# Side-chain replacements in a nanobody against a gp53-like protein

The starting design was a nanobody (VHH) of 117 residues, modelled against a gp53-like domain-containing protein from Parasutterella excrementihominis. All structures and binding effects described here were computed, and none was measured in a laboratory.

Target sequence: MWLFITRDNSTGFTVQWGELGYPNNASTDVHFPRSFSNTSYQVDVSFRKGSYANNTGCVLVWERFSNSVVRISGGAQSSFTGCSYIAVGFS

Starting nanobody: EVQLVESGGGLVQPGGSLRLSCVGSGRTLSTFSLGWYRQAPGQEPEFLARIHDDGSIHYADSVKGRFTISRDLAKSTVYLQMDYLKPEDTAVYYCNAVEVDRDIDAWGQGTQVTVSS

A model of the two together, with the target as the first chain:
């Protein structure tokens, strides 16, 4: 798991991103290095693989759990090893 | 760069206490977000606690009230005080340091904590 952050001190604009293990038929909570000011931040998630394989029917979803935690959930898929996220907002 | 070394793990009976230390070298820790995680064999890493660069603190519900994160910036050290330990707290404990705008995400090598009678 890798965690990164950049923040514009004058505006509070904040980008937090990282990598985690694929939540195979499960959920994983990502605890940001820095809390956003509220839950209005935006998140995008993507599958991460070392090579191209059959990706048909794979699902990866996310949910704002708090201003410092996003929950990432994945469907059952044994061929994936990771996923990545980017979160954008203000802090 | 920053390097992190955990210490203070060991064998403890249920109900006991341990204090973990994580010493950072190469940099002061004042600009870092500092966290503790644990991982038991065959399981995903679990978030425990974080002290942000502004000093604010967040705990996972599973350890709230039993674990306390703190830091001593003069000693470049982050601590995890663990009280009322249970067998399910058995894991390797890792500290983490993340610095804003520096592309730094550092992890220690871990310290083993074993809680058994």
């Amino acid at each position: 798991m890798w965690l990164f952050i950049t923040r514009d001190n004058s505006t509070g604009f904040t980008v937090q991103w990282g990598e985690l293990g694929y939540p195979n038929n499960a959920s994983t909570d990502v605890h940001f290095p820095r809390s956003f000011s509220n839950t209005s931040y935006q998140v995008d998630v993507s599958f991460r693989k070392g090579s191209y394989a059959n990706n048909t029917g794979c699902v990866l979803v996310w949910e704002r759990f708090s201003n410092s935690v996003v929950r990432i959930s994945g469907g059952a898929q044994s061929s994936f090893t990771g996923c990545s996220y980017i979160a954008v907002g203000f802090s | 760069e920053v390097q992190l070394v955990e210490s203070g793990g060991g064998l403890v009976q249920p109900g006991g206490s341990l204090r973990l230390s994580c010493v950072g070298s190469g940099r002061t820790l004042s600009t870092f977000s500092l966290g503790w995680y644990r991982q038991a064999p065959g399981q995903e890493p679990e978030f425990l606690a974080r002290i942000h660069d502004d000093g604010s603190i967040h705990y996972a519900d599973s350890v709230k009230g039993r674990f306390t994160i703190s830091r001593d910036l003069a000693k470049s050290t982050v601590y995890l005080q663990m009280d009322y330990l249970k067998p399910e707290d058995t894991a390797v404990y890792y500290c983490n340091a993340v610095e804003v705008d520096r592309d730094i995400d550092a992890w220690g090598q871990g310290t083993q904590v074993t809680v058994s009678s």

Residues are numbered sequentially along each chain, without an antibody numbering scheme.

The nanobody's CDR3 lay along the target's N-terminal strand. Binder V100 rested against target I5 and T6, with binder D101 hydrogen bonded beside it, while binder D103 and D105 lay against the stretch from target W2 to F4. Framework residues Y37 and W107 covered target M1, and framework F47 met target H31.

A second patch centred on the target loop carrying P33 and R34. Binder S33, R50, H52 and V98 surrounded the proline, and binder D53 formed a salt bridge with the arginine.

Each design below carried one replacement in the nanobody and was compared with its parent, the best design up to that point.

## D101Q

D101Q was predicted to destabilize the complex. In the parent, this CDR3 aspartate lay against target T6 and hydrogen bonded to it, as well as to the backbones of target I5 and R7. The glutamine variant could not be placed reliably. A longer, uncharged side chain probably could not reproduce that close polar fit, and the starting design remained the parent.

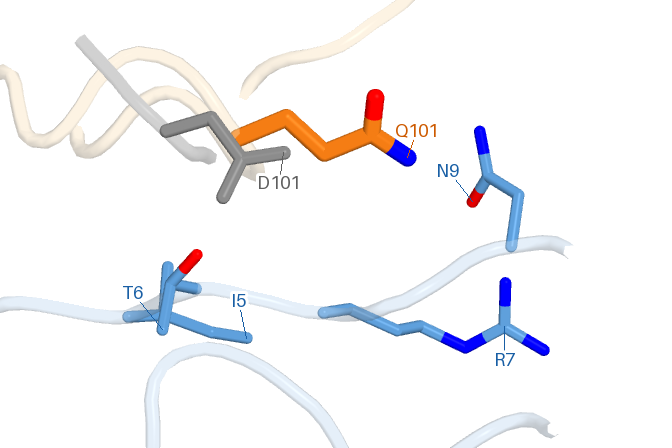
D101Q beside target I5, T6, R7 and N9, with the old side chain gray, the new one orange and target residues blue. Only one of the repeated predictions is pictured each time, with dashes for its possible hydrogen bonds; the text follows the consensus of the predictions, so the two can differ.

## D105N

D105N pushed predicted binding upward and became the parent. The CDR3 aspartate had lain against target W2, L3 and F4 and hydrogen bonded to the L3 backbone. Asparagine kept only the hydrogen bond, and the pose shifted. Framework Y37 moved from target M1 to W2 and L3, and framework Q39 reached W2. Binder H52 and D53 lost their contacts with target R34.

A neutral amide may suit this hydrophobic stretch better than a carboxylate, which is costly to shield from water. With the whole pose moving, however, the gain could not be assigned to one contact.

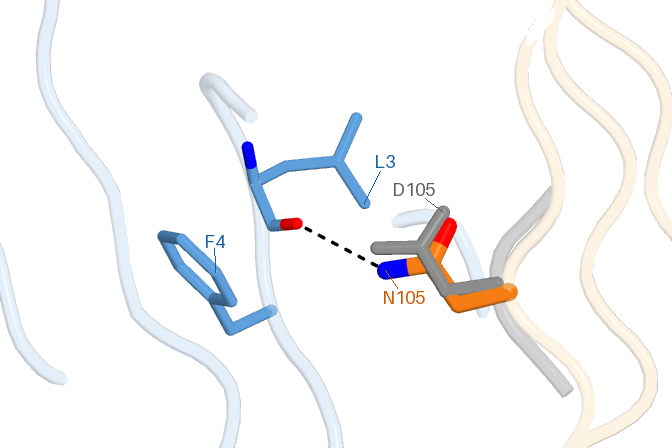
D105N near target L3 and F4, with the old binder laid onto the new pose.

## V100L

V100L appeared to compromise binding in the predictions and was dropped. In the shifted parent, this CDR3 valine fitted against target I5, T6, R7 and R34. Leucine lost T6, and the neighbouring binder D101 lost a salt bridge with target R34. The longer side chain seemed to disturb a site suited to compact, beta-branched valine.

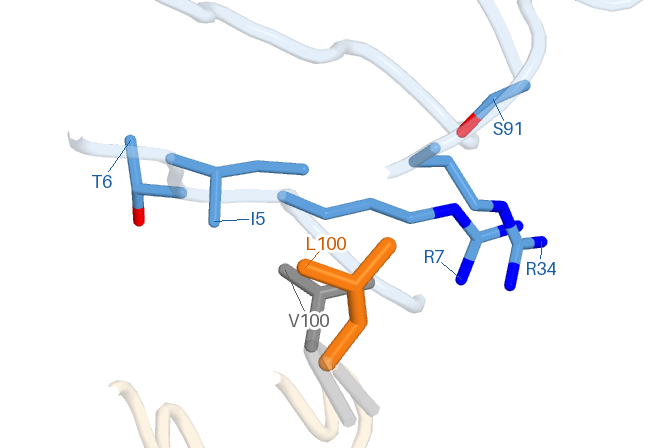
V100L among target I5, T6, R7, R34 and S91.

## D101H

With D101H, the modelled interface was likely worse than the parent's, and the aspartate stayed. In the parent, it formed salt bridges with target R7 and R34, and its backbone hydrogen bonded to target N9. Histidine only grazed target I5, R7 and N9, and a regained contact between binder H52 and target R34 did not compensate. Together with the glutamine result, this suggested a need for a short, acidic side chain.

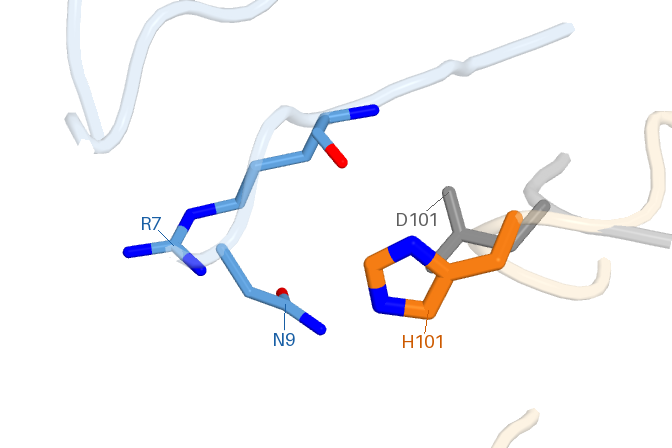
D101H near target R7 and N9, with the old binder laid onto the new pose.

## N96I

After N96I, the predicted affinity was far lower, and the replacement was discarded. This asparagine at the base of CDR3 had only brushed target L3, yet the isoleucine variant had no dependable placement. So slight a contact did not explain the loss. The asparagine may have supported the shape of the loop.

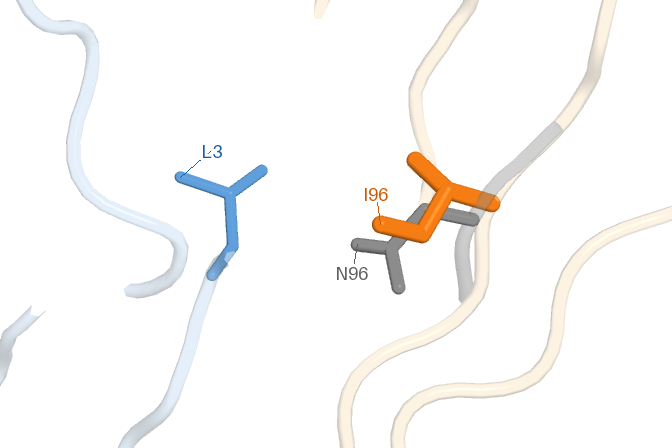
N96I next to target L3.

## Y59F

When Y59F was introduced into the parent, predicted binding held about steady, and the parent was kept. Both tyrosine and phenylalanine at this CDR2 position made only glancing contact with target H31. The hydroxyl group, the sole difference between them, apparently contributed little at the edge of the interface.

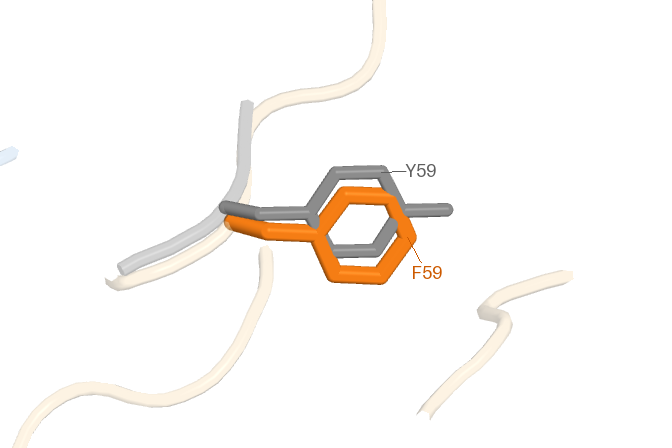
Y59F, with no target residue close enough to be drawn.

## S33A

S33A was computed to destabilize the complex severely and was set aside. The CDR1 serine had hydrogen bonded to the backbone of target P33, and with alanine the position of the nanobody became uncertain. Because alanine removes only the hydroxyl and adds no bulk, that bond was probably an important anchor.

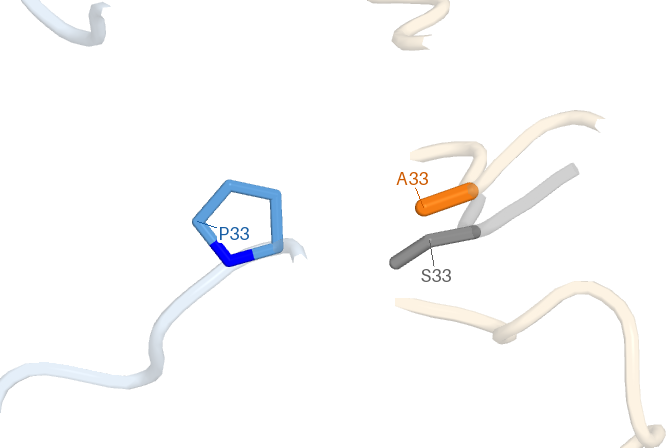
S33A beside target P33.

## V98F

V98F drove predicted binding sharply downward, so valine was retained. This CDR3 side chain had rested against the ring of target P33, and the phenylalanine variant yielded no trustworthy pose. Both residues are hydrophobic, which pointed to shape as the problem: the space beside the proline was probably too tight for an aromatic ring.

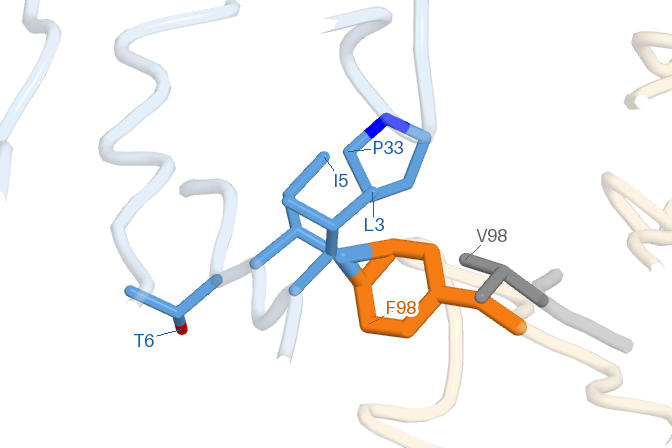
V98F among target L3, I5, T6 and P33.

## R50E

In the modelling, R50E appeared to compromise binding badly, and it was not adopted. The CDR2 arginine had lain against target P33 without forming a salt bridge to the target. The glutamate variant found no convincing position. Arginine can offer its long aliphatic stem to a proline, whereas the shorter glutamate may have brought a carboxylate too close to that nonpolar surface.

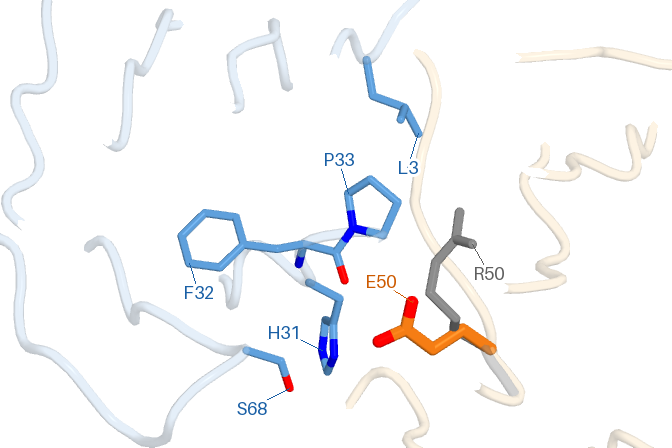
R50E near target L3, H31, F32, P33 and S68, with the variant laid onto the earlier design's pose.

## N96L

The predicted interface with N96L was likely far worse than the parent's, which was left unchanged. Like isoleucine, leucine replaced the asparagine's faint contact with target L3 and left the complex without a reliable arrangement. Two differently branched hydrophobic residues had now fared alike, suggesting that the small size or polarity of the amide mattered.

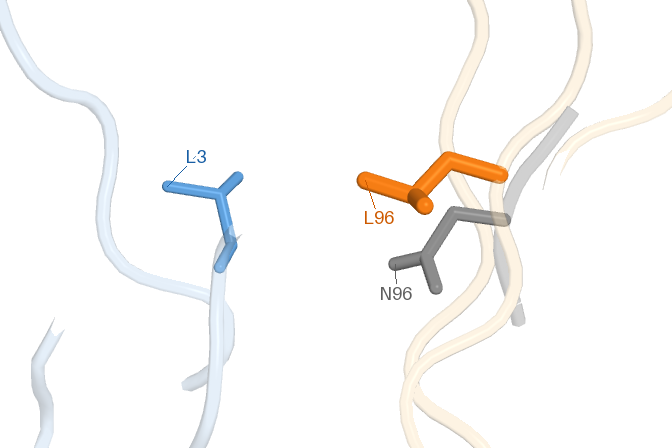
N96L next to target L3.

## V100Y

After V100Y, the expected affinity was much lower, and the parent stood. Valine had been nestled among target I5, T6, R7 and R34, but the tyrosine variant could not be positioned with confidence. As leucine had already been unfavourable, a large ring probably exceeded the available room by a wider margin.

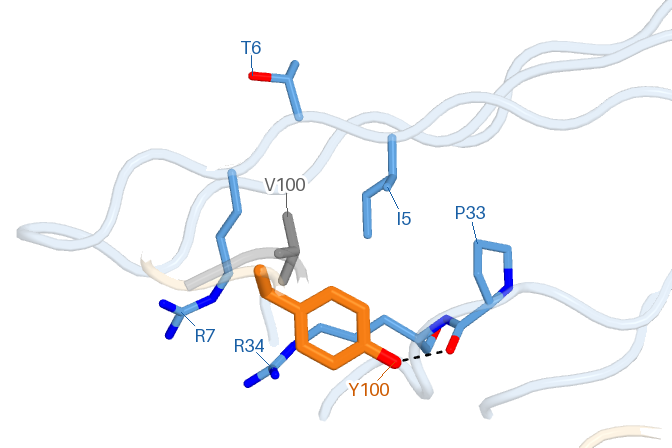
V100Y among target I5, T6, R7, P33 and R34.

## E99D

When E99D was introduced, predicted binding improved, and D105N+E99D became the parent. Neither glutamate nor aspartate at this CDR3 position held a consistent contact with the target. The only contact change was that binder Y37 no longer lay against target L3, which did not account for a gain. Shortening the side chain while keeping its charge may have favoured a useful loop conformation.

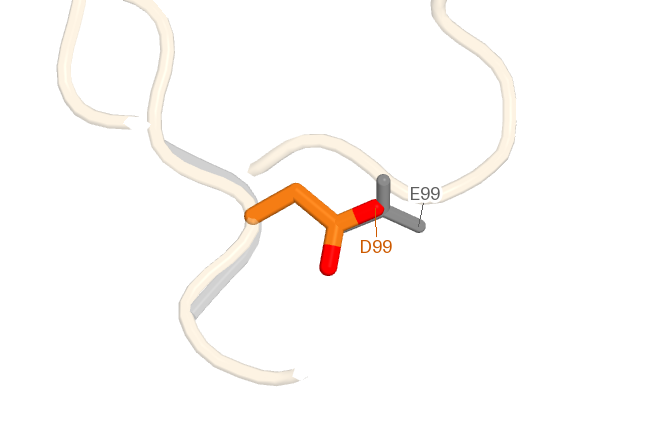
E99D, with no target residue near enough to be drawn.

## S33Y

S33Y was predicted to destabilize the complex strongly and went no further. In this parent, the serine both touched target P33 and hydrogen bonded to its backbone. No credible pose emerged with tyrosine. Although tyrosine also has a hydroxyl, it sits at the far end of a ring, presumably too far out to make the same bond.

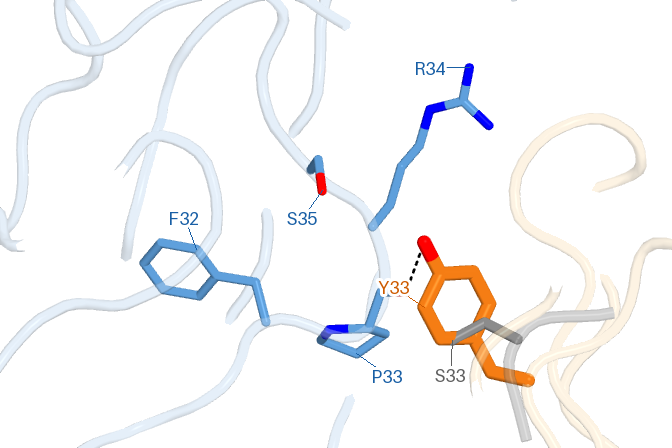
S33Y near target F32, P33, R34 and S35.

## S33K

S33K sent computed binding steeply downward, and the serine was kept. Lysine gave no dependable pose in place of the serine's close fit to target P33. It can donate hydrogen bonds, but it is long and would bring a positive charge near target R34. What alanine, tyrosine and lysine all lacked was a hydroxyl close to the backbone, the likeliest common explanation.

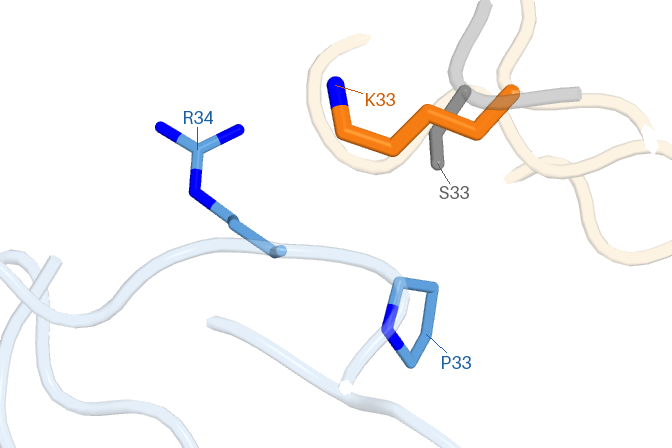
S33K near target P33 and R34.

## V100F

V100F appeared to weaken predicted binding greatly and was discarded. The valine's contacts with target I5, T6, R7 and R34 gave way to an uncertain placement. Since phenylalanine lacks tyrosine's hydroxyl and still incurred a large loss, the bulk of the ring was the more plausible obstacle.

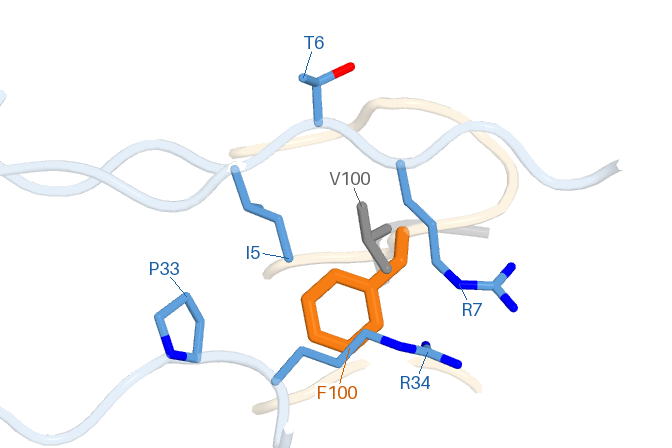
V100F among target I5, T6, R7, P33 and R34.

## N96L in the D105N+E99D parent

With N96L in this background, the computed interface was likely much worse than the parent's, and asparagine stayed. The asparagine still only skimmed target L3, and the leucine variant again could not be placed reliably. The nearby E99D replacement had not made the position more tolerant, and the contacts still offered no explanation.

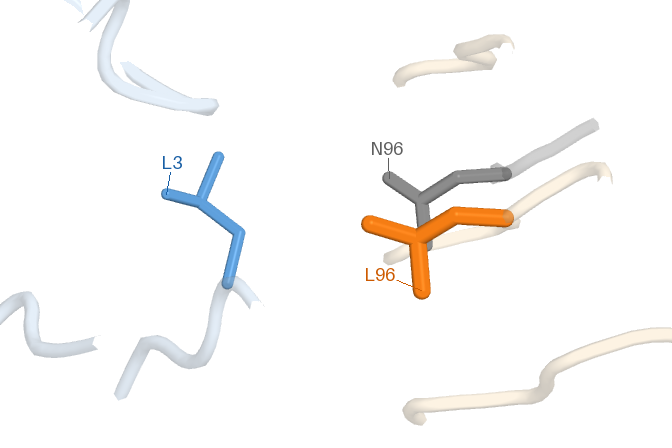
N96L beside target L3.

## H52L

After H52L, the predicted affinity was higher, and D105N+E99D+H52L became the parent. The CDR2 histidine had touched target P33 and hydrogen bonded to its backbone. Leucine gave up the bond but stayed against the proline, while binder Y37 regained contact with target L3. An aliphatic side chain may complement the proline ring well enough to outweigh the lost bond. Binder S33 still supplied a hydrogen bond to that backbone.

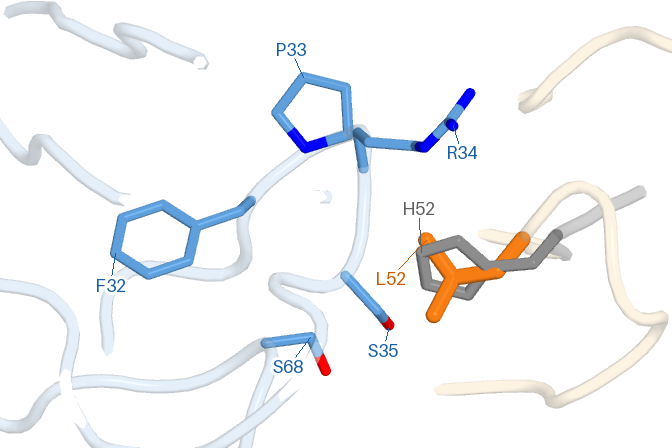
H52L near target F32, P33, R34, S35 and S68.

## R50L

When R50L was introduced into the parent, modelled binding stayed about level, so arginine was retained. Leucine traded the arginine's contact with target P33 for one with target H31. Binder S33 settled against the proline, and binder Y37 lost target L3. Set beside the glutamate result, this suggested that the position did not need a positive charge, and that it accepted a nonpolar side chain far more readily than an acid.

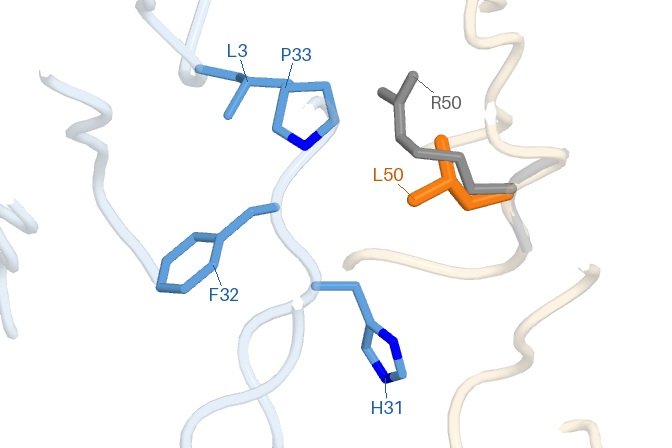
R50L near target L3, H31, F32 and P33.

## V100Y in the D105N+E99D+H52L parent

V100Y was again predicted to destabilize the complex severely and was not carried forward. This time the variant could be placed. Tyrosine kept the valine's contacts with target I5, R7 and R34 and added a hydrogen bond to R34, but it lost target T6. Binder D101 lost both its salt bridge with target R34 and its backbone hydrogen bond to target N9. As with leucine, extra bulk seemed to cost the neighbouring aspartate its grip, and the new bond did not make up for it.

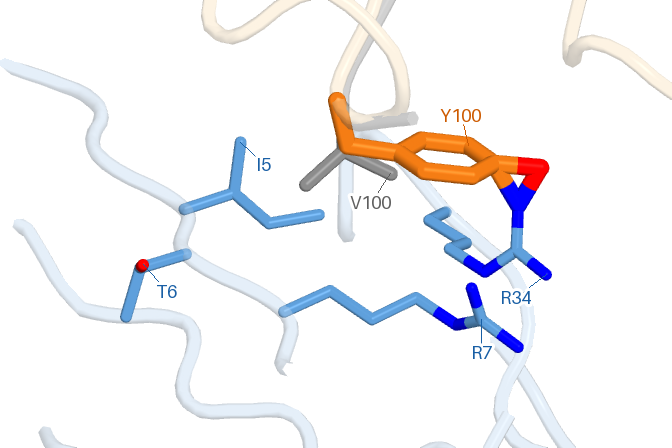
V100Y among target I5, T6, R7 and R34.

## H52L+E99D+D105N

The best design overall carried H52L+E99D+D105N. It was predicted to bind far better than the starting nanobody, and its interface was modelled with confidence.

Final nanobody: EVQLVESGGGLVQPGGSLRLSCVGSGRTLSTFSLGWYRQAPGQEPEFLARILDDGSIHYADSVKGRFTISRDLAKSTVYLQMDYLKPEDTAVYYCNAVDVDRDINAWGQGTQVTVSS

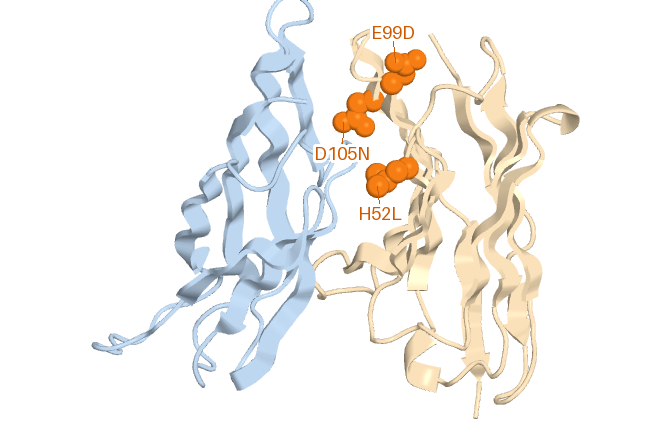
The whole final complex, with the target pale blue, the binder pale orange and the side chains of H52L+E99D+D105N as orange spheres.

## What this target wants from a binder

Around target P33, the predictions favoured a close nonpolar fit with one short polar anchor. Binder S33 supplied the hydrogen bond to the backbone, while L52, V98 and R50 lay against the proline. Alanine, tyrosine and lysine at binder position 33, phenylalanine at 98 and glutamate at 50 all brought large predicted losses. Leucine was about as good as arginine at 50.

At target R7 and R34, the predictions favoured short acids beside a compact hydrophobic residue. Binder D101 bridged both arginines, and D53 also paired with R34 in the final model. Binder V100 fitted against target I5, T6, R7 and R34. Glutamine or histidine at 101 was disfavoured, as was every larger residue tried at 100, especially the aromatics.

At the target's hydrophobic N-terminus, neutral asparagine was preferred to aspartate at binder position 105, where it hydrogen bonded to the L3 backbone. Framework Y37, Q39, P45, Y94 and W107 gathered around target W2, although none was varied. Binder E44 was also untested: it paired with target R48 but lay near the like-charged target E19, much as binder D61 lay near target D29.

Finally, sparse contact did not mean that a position was free to change. Binder position 59 tolerated phenylalanine, but the predictions favoured aspartate over glutamate at 99 and strongly favoured asparagine over leucine or isoleucine at 96, possibly because both positions help shape CDR3.